Side chains at the interface of a nanobody and a cysteine methyltransferase

The surface covered by this nanobody was a patch of helices and neighboring loops, where alanines, leucines and valines lay alongside acidic and other polar residues. It belonged to a cysteine methyltransferase from Actinomycetes, of which the sequence here may be a single domain. All structures and effects on binding were computed, and none was measured.

Target sequence: MDEDYVEAVLALVEQVPPGRVTTYGAIARLVGTAGPRQVGQVMALHGDAVPWWRVVHADGRPATCHDGTALKHLRAEGVPLTASGRVDVTPAR

Starting nanobody: QLQLVESGGGLVQAGGSMRLSCAASRNVYNIPMGWHRQAPGKQRELVAKILAELTSYADSVKGRFTISRDNTKNTVYLQMNSLKVEDTAVYYCAAYVLIEGRTYWGQGTQVTVSS

Co-folded model of the target and the binder:
């Protein structure tokens, strides 16, 4: 709804380079309003032109939006995945 | 690597205005940028933040301060109006780089508001 909020979320996602990931929570914290659920809504509705697959849940589960294709993208970029399809989201300090 | 250089600080009378500038060494449209300040003996506090077109402010400066950006100059500004003695501080520009988990800081610029 708020165009400035949508643009801010998408701008952050564009920062994530190939082979790297972030979380909905990390994005929400840097935007400074709303929470991870609102970030997820932006990604589902507006995220197709940004690397939306690089945004994962706090527990490492890939995004389920965009027809569940996140795992294919993550593998193509060489992101390490566990047997259960999760990403290690422990950030560097 | 990102470098930030602040300018524009100095001495100003209460009720006056001042504009701070923060020149970044590269484009920062997609990087959350902020102004923080630190008064003597106090902790550094966030004053204003900008990301793309989204801005936010500390309650103590709302309506008096405006953060803005000129993308052609890679520069972020803080316009400070109706200045109070309580606004006296060193003002720091910050860039919050998501993927690095790092905050880059400028060297700071002193703002002194005299009564």
């Amino acid at each position: 709804m708020d165009e400035d909020y949508v643009e801010a979320v998408l701008a952050l996602v564009e920062q994530v380079p190939p082979g790297r990931v972030t979380t909905y929570g990390a994005i929400a914290r840097l935007v400074g309003t709303a929470g991870p659920r609102q970030v997820g809504q932006v990604m589902a509705l507006h995220g197709d032109a940004v690397p939306w697959w690089r945004v994962v849940h706090a527990d490492g589960r890939p995004a389920t939006c965009h027809d569940g294709t996140a795992l294919k993208h993550l593998r193509a970029e060489g992101v390490p995945l566990t047997a259960s399809g999760r990403v290690d989201v422990t950030p560097a300090r | 690597q990102l470098q930030l250089v602040e300018s524009g600080g100095g001495l100003v009378q209460a009720g006056g205005s001042m504009r701070l500038s923060c020149a970044a060494s590269r484009n920062v449209y997609n990087i959350p940028m902020g102004w923080h300040r630190q008064a003597p003996g106090k902790q550094r506090e966030l004053v204003a933040k900008i990301l793309a077109e989204l801005t936010s402010y500390a309650d103590s400066v709302k309506g008096r301060f405006t953060i803005s950006r000129d993308n052609t100059k890679n520069t972020v500004y803080l316009q400070m109006n109706s200045l109070k003695v309580e606004d006296t501080a060193v003002y720091y520009c910050a860039a919050y780089v998501l993927i690095e988990g790092r905050t880059y800081w400028g060297q700071g610029t002193q703002v002194t508001v005299s009564s």

Residues were numbered sequentially along each chain, without an antibody numbering scheme. Each step made one or two swaps in the binding loops (CDR1, CDR2 and CDR3) of the best design so far, the incumbent, and was judged against it.

Step 1 combined N30K and L98Y, and the predicted effect on affinity was strongly detrimental. The binder's Asn30 had hydrogen-bonded through backbone with target Gln15, while Leu98 in CDR3 had nestled among target Leu12, Thr22, Ala26 and Leu30. The variant could not be placed reliably. Tyrosine may have been too bulky for that mostly nonpolar site, though either swap could have been responsible.

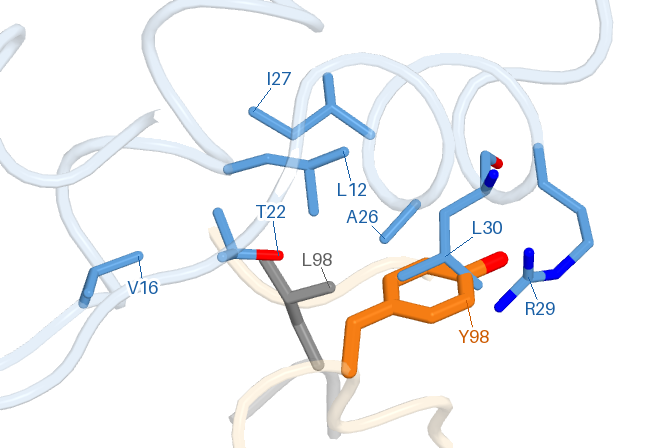
L98Y laid onto the earlier design's pose near target Leu12, Thr22, Ala26 and Leu30, with the old side chain gray, the new one orange and target residues blue. Each close-up shows one of several predicted models, with close polar atoms joined by dashes; the discussion ignores those that don't recur across predictions.

Step 2 tried N30H with I31L, and my read of the prediction was probably no real difference in affinity. In CDR1, His30 lay against target Ala11 and Gln15 and reached Glu14, but lacked the backbone hydrogen bond. The binder's Leu31 leaned more fully on target Gln15. Small gains and losses may have cancelled, and the incumbent stayed.

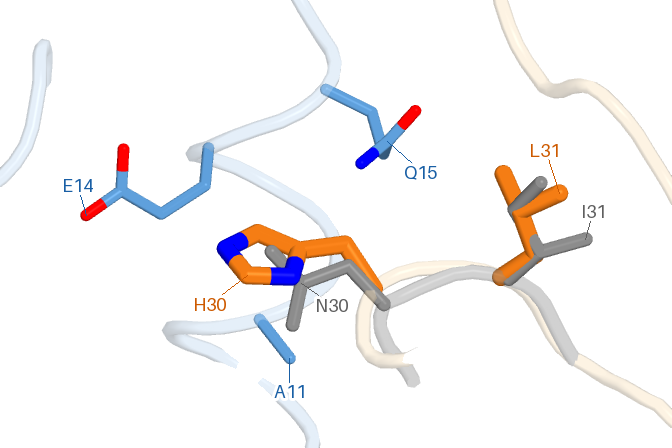
N30H and I31L beside target Ala11, Glu14 and Gln15.

In step 3, Y96R rendered the binder less sticky toward the target in the model. Tyr96 in CDR3 had only grazed target Leu30, and the variant had no dependable pose. A long, charged side chain might sit poorly beside leucine, but so faint a contact explained little.

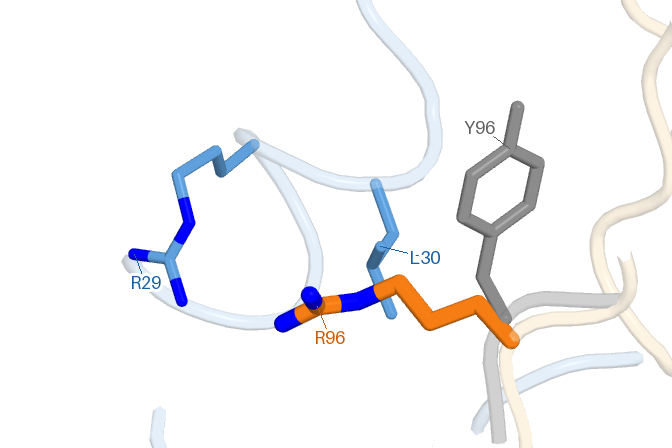
Y96R laid onto the earlier design's pose, near target Arg29 and Leu30.

Step 4 put L51W on the binder, and predicted binding was far down against the incumbent. Leu51 in CDR2 had rested on target Ala8 and Leu12, one helical turn apart. With tryptophan there, no clear binding arrangement emerged, which suggested that this nonpolar spot lacked room for a large double ring.

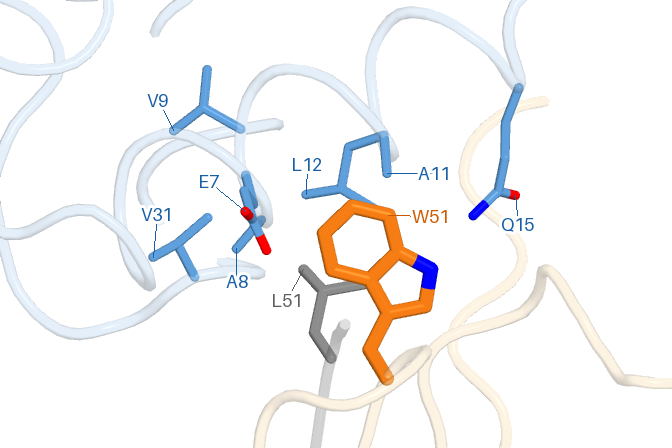
L51W among target Ala8, Ala11, Leu12 and Val31.

Step 5 paired N30H with L98Y, and the computed effect on affinity was severely detrimental. The fit of binder Leu98 against target Leu12 and Leu30 gave way to an uncertain pose. Since His30 had been tolerated in step 2 and both designs carrying Tyr98 fared badly, the tyrosine was the likelier cause.

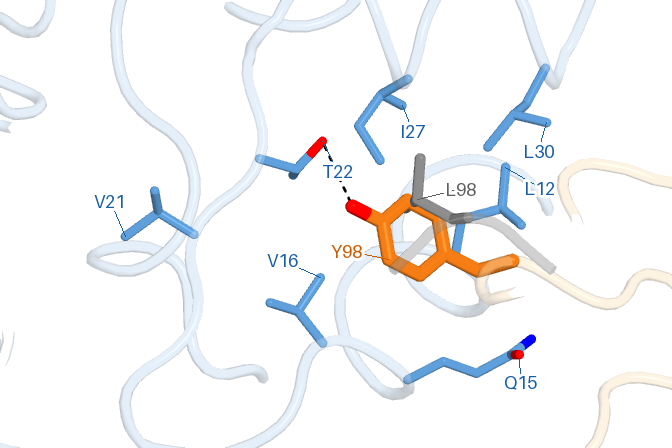
L98Y among target Leu12, Val16, Thr22, Ile27 and Leu30.

Step 6 made I31L and L51I, which I read as a probable gain in modelled affinity. The binder's Ile51 covered target Ala8 and Leu12 as leucine had, and its Leu31 merely brushed target Gln15, like the isoleucine before it. CDR3 even lost packing against target Ala26 and Arg20, so the contacts did not explain the gain. Isoleucine, branched nearer the backbone, may have fitted position 51 better, but neither swap was tested alone. Both were carried forward.

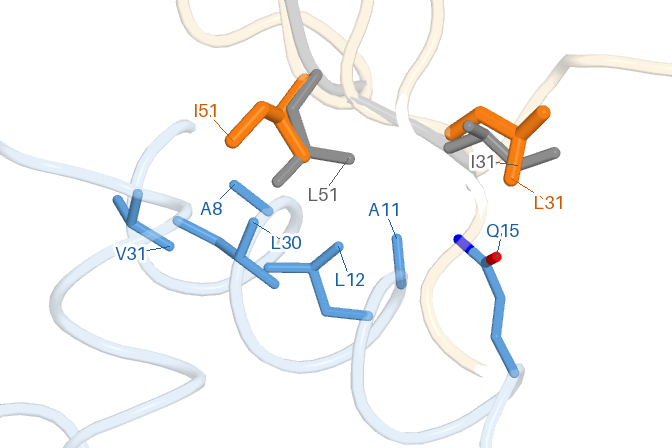
L51I and I31L near target Ala8, Leu12, Gln15 and Val31.

In step 7, L31I and L54G left the binder much less sticky, by prediction. Leu54 in CDR2 had spread across target Asp4, Tyr5 and Ala8, and the variant found no trustworthy placement. Glycine removes that packing surface and loosens the backbone, making it the natural suspect, although the reversal at position 31 may have contributed.

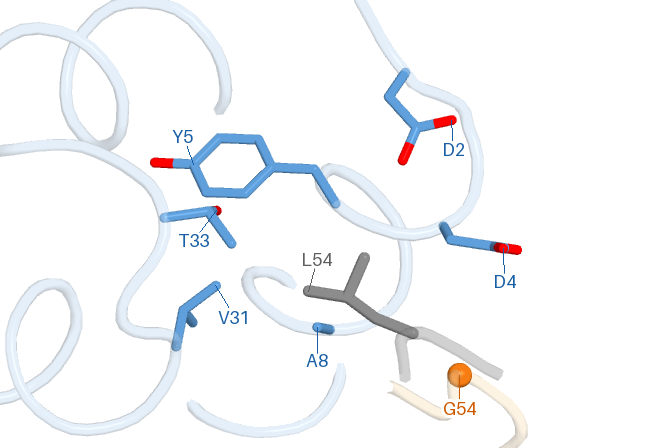
L54G near target Asp4, Tyr5 and Ala8.

Step 8 introduced M33V, and computed binding was up on the incumbent. Neither methionine nor valine at this CDR1 position made lasting contact with the target, but the binder's Tyr29 regained a hydrogen bond to target Glu7 that the starting design had made. The benefit was presumably indirect, perhaps through the smaller side chain settling the loop. Val33 was kept.

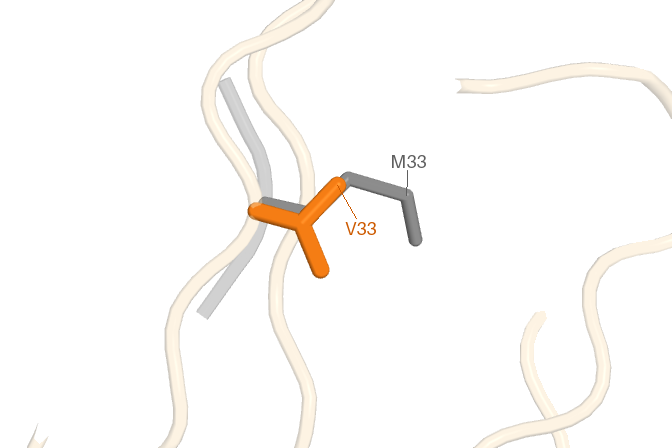
M33V, with no target residue close enough to be drawn.

Step 9 joined L54Y to Y96N, and the expected effect on affinity was detrimental. The binder's Tyr54 kept leucine's partners, reached target Val31 and Thr33, and hydrogen-bonded to the latter. Its Asn96 lay against target Leu30, as Tyr96 by then did. The contacts offered no clear reason for the loss, a reminder that touching more of a target need not improve a design.

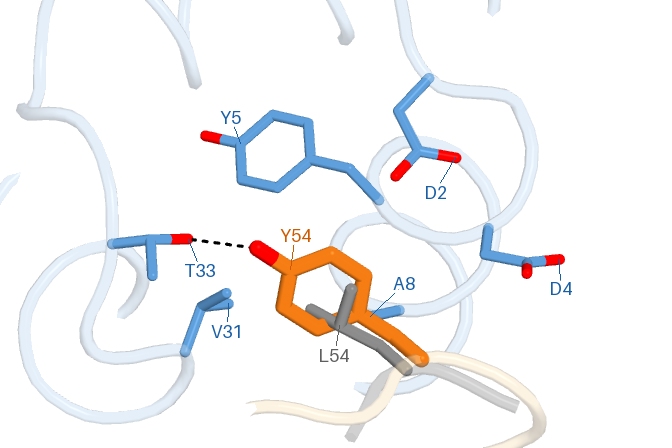
L54Y near target Asp4, Tyr5, Ala8, Val31 and Thr33.

Step 10 tried Y29H with Y96W, and my read was probably a large loss in predicted affinity. Binder Tyr29 had hydrogen-bonded to target Glu7, whereas the shorter histidine held no stable contact. Binder Trp96 still met target Leu30. The missing bond was a plausible cause, but the bulk of tryptophan could not be excluded.

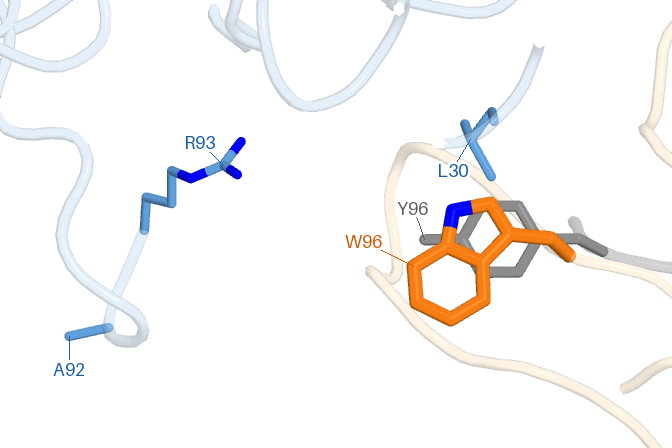
Y96W near target Leu30, Ala92 and Arg93.

In step 11, N30Q and L54M made the modelled binder no more or less sticky. Its Gln30 kept the packing against target Ala11 and Gln15 and added hydrogen bonds to Glu14 and Gln15. Its Met54 preserved leucine's contacts and extended to target Val31 and Thr33. Flexible side chains cost entropy to fix in place, which may have offset the additions. Neither swap was kept.

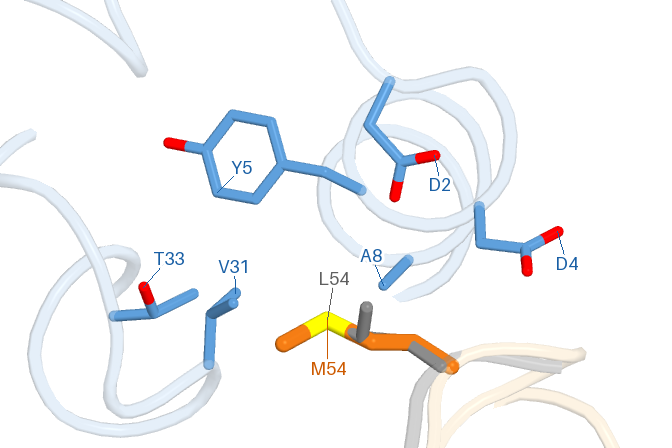
L54M near target Asp4, Tyr5, Ala8, Val31 and Thr33.

Step 12 put E53T and Y96S on the binder, and predicted binding rose against the incumbent. Glu53 in CDR2 had hovered at the edge of target Asp4 and Glu7, an acid facing acids. Threonine removed that charge and hydrogen-bonded to Asp4. In CDR3, Ser96 only skimmed target Leu30, where tyrosine had packed, and Leu98 picked up target Thr22. Relief of repulsion was a reasonable inference, though the credit belonged to the pair, and both entered the incumbent.

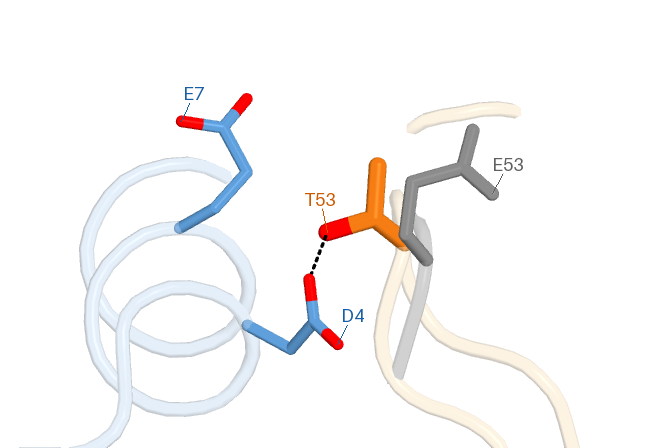
E53T beside target Asp4 and Glu7.

Step 13 combined K49A and I51Y, with a predicted effect on affinity that was heavily detrimental. The binder's Lys49 had donated hydrogen bonds to the backbone of target Leu30 and Val31 at the end of a helix, and its Ile51 had fitted against target Ala8, Leu12 and Val31. The new complex was too uncertain to interpret. Alanine could not supply those bonds, and tyrosine may have crowded the site as tryptophan seemed to.

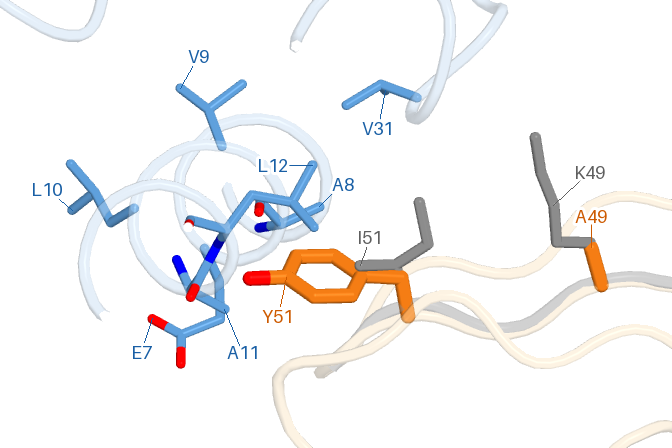
I51Y and K49A laid onto the earlier design's pose, near target Ala8, Leu12 and Val31.

Step 14 made K49R and L54N, which I read as probably a steep loss in computed affinity. Binder Arg49 held the backbone of target Val31 but no longer that of Leu30. Binder Asn54 stayed on target Asp4 and Ala8 but lost Tyr5. Either could have mattered: arginine keeps lysine's charge with a different geometry, and asparagine is roughly leucine's size but polar.

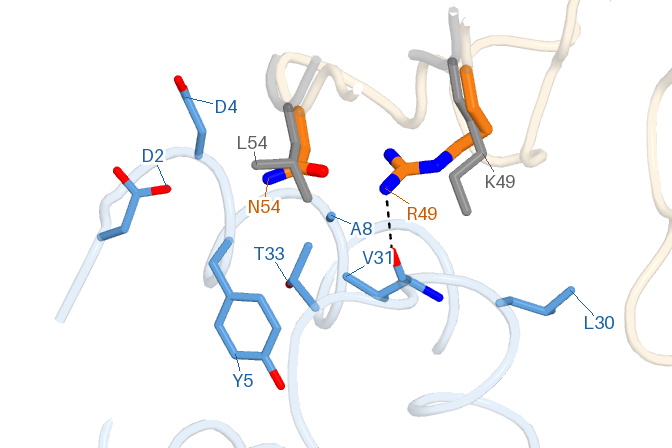
L54N and K49R near target Asp4, Tyr5, Ala8, Leu30 and Val31.

In step 15, E100K was predicted to render the binder far less sticky. Glu100 in CDR3 had no persistent partner on the target, and the variant could not be positioned with confidence, so contacts gave no explanation. The charge reversal may have disturbed the loop that presented the binder's Leu98 and Ile99.

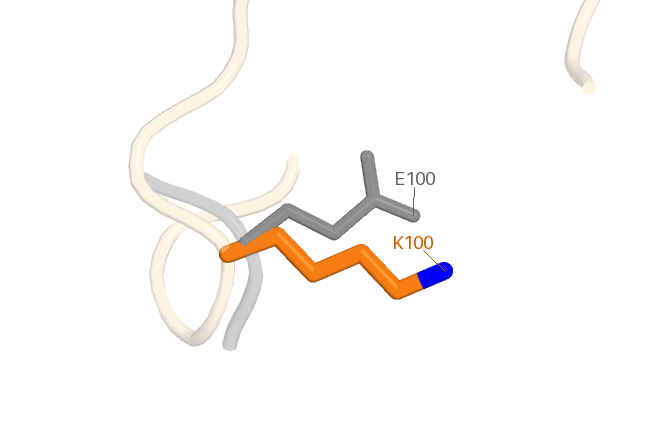
E100K laid onto the earlier design's pose, with no target residue near enough to be drawn.

Step 16 brought in T53R and L54V, and modelled binding was sharply down on the incumbent. Binder Arg53 traded threonine's hydrogen bond for salt bridges with target Asp4 and Glu7, while the shorter Val54 lost target Tyr5. The binder's Lys49 shifted a backbone bond from target Val31 to Arg29, its Ile51 left target Val31, and its Leu98 exchanged target Thr22 for Gln15. Complementary charges apparently could not make up for the disturbed packing.

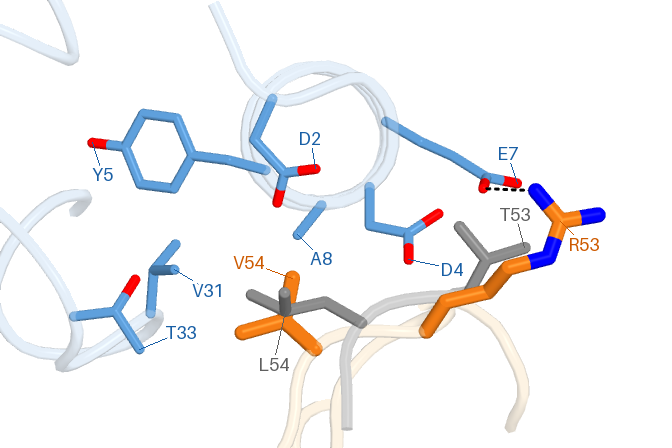
L54V and T53R near target Asp4, Tyr5, Glu7 and Ala8.

Step 17 paired N30Y with T53E, and the expected effect on affinity was very detrimental. Binder Asn30 had sat against target Ala11 and Gln15, and binder Thr53 had bonded to target Asp4, but no reliable pose showed what replaced these contacts. Glutamate probably restored the repulsion between acids, and tyrosine may have been too large for position 30.

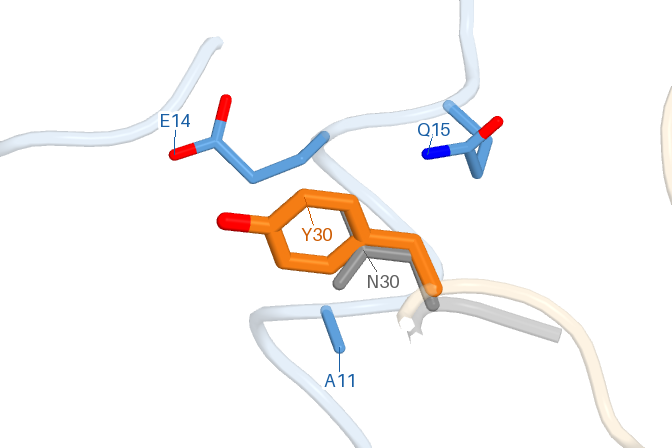
N30Y beside target Ala11, Glu14 and Gln15.

Step 18 tried L31N with T53S, and my read of the model was probably no real change in affinity. Binder Asn31 hydrogen-bonded to target Gln15, where leucine had packed, and binder Ser53 bonded to target Glu7 instead of Asp4. The binder's Asn30 also gained bonds to target Glu14 and the backbone of Ala11. Such bonds compete with water, which may be why they brought no net gain. The incumbent stayed.

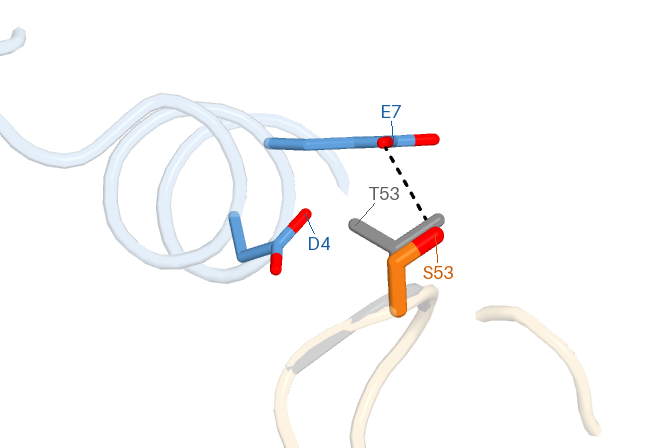
T53S beside target Asp4 and Glu7.

Step 19 put N30D on the binder, and predicted binding was down against the incumbent. Aspartate still lay on target Ala11 and Gln15 and hydrogen-bonded to Gln15, though the backbone bond was gone. With shape nearly unchanged, a likely cost was the new negative charge near target Glu14.

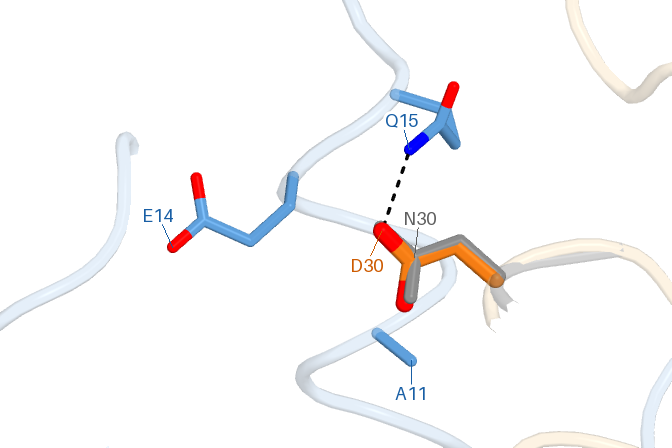
N30D beside target Ala11, Glu14 and Gln15.

The best design overall was the incumbent from step 12, carrying I31L, M33V, L51I, E53T and Y96S. It ranked far above the start in the predictions, and its interface was modelled with confidence.

Final nanobody: QLQLVESGGGLVQAGGSMRLSCAASRNVYNLPVGWHRQAPGKQRELVAKIIATLTSYADSVKGRFTISRDNTKNTVYLQMNSLKVEDTAVYYCAASVLIEGRTYWGQGTQVTVSS

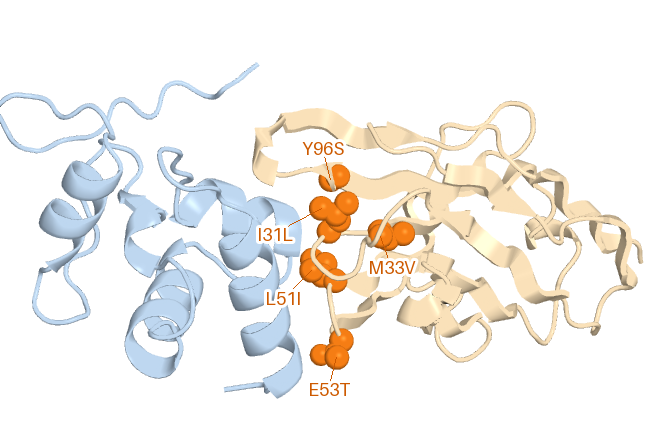
The whole final complex, with the target pale blue, the binder pale orange and the side chains that differ from the start as orange spheres.

Taken together, the predictions favored medium-sized aliphatic side chains at the heart of the interface. The binder's Ile51 covered target Ala8, Leu12 and Val31, its Leu54 covered target Asp4, Tyr5 and Ala8, and its Leu98 sat among target Leu12, Thr22, Ala26 and Leu30. Methionine appeared tolerable at binder position 54. The binder's Pro32, Ala52 and Ile99 added packing but were never varied.

Around that core, the predictions favored well-placed hydrogen bonds: binder Tyr29 with target Glu7, binder Asn30 with target Gln15, binder Lys49 with the backbone of target Leu30 and Val31, and a small hydroxyl side chain at binder position 53 facing target Asp4 and Glu7. They also preferred the binder's Val33 and Glu100, which had no steady contact, and accommodated serine at position 96.

They disfavored aromatic rings at binder positions 51 and 98, acids at 30 and 53, glycine or short side chains at 54, arginine at 96, lysine at 100, and replacement of Tyr29 or Lys49. Many of these cautions rested on paired swaps, and only L51W, N30D, Y96R and E100K were isolated. In the models, this target favored a snug nonpolar fit with a mostly neutral polar rim over added bulk or extra contacts.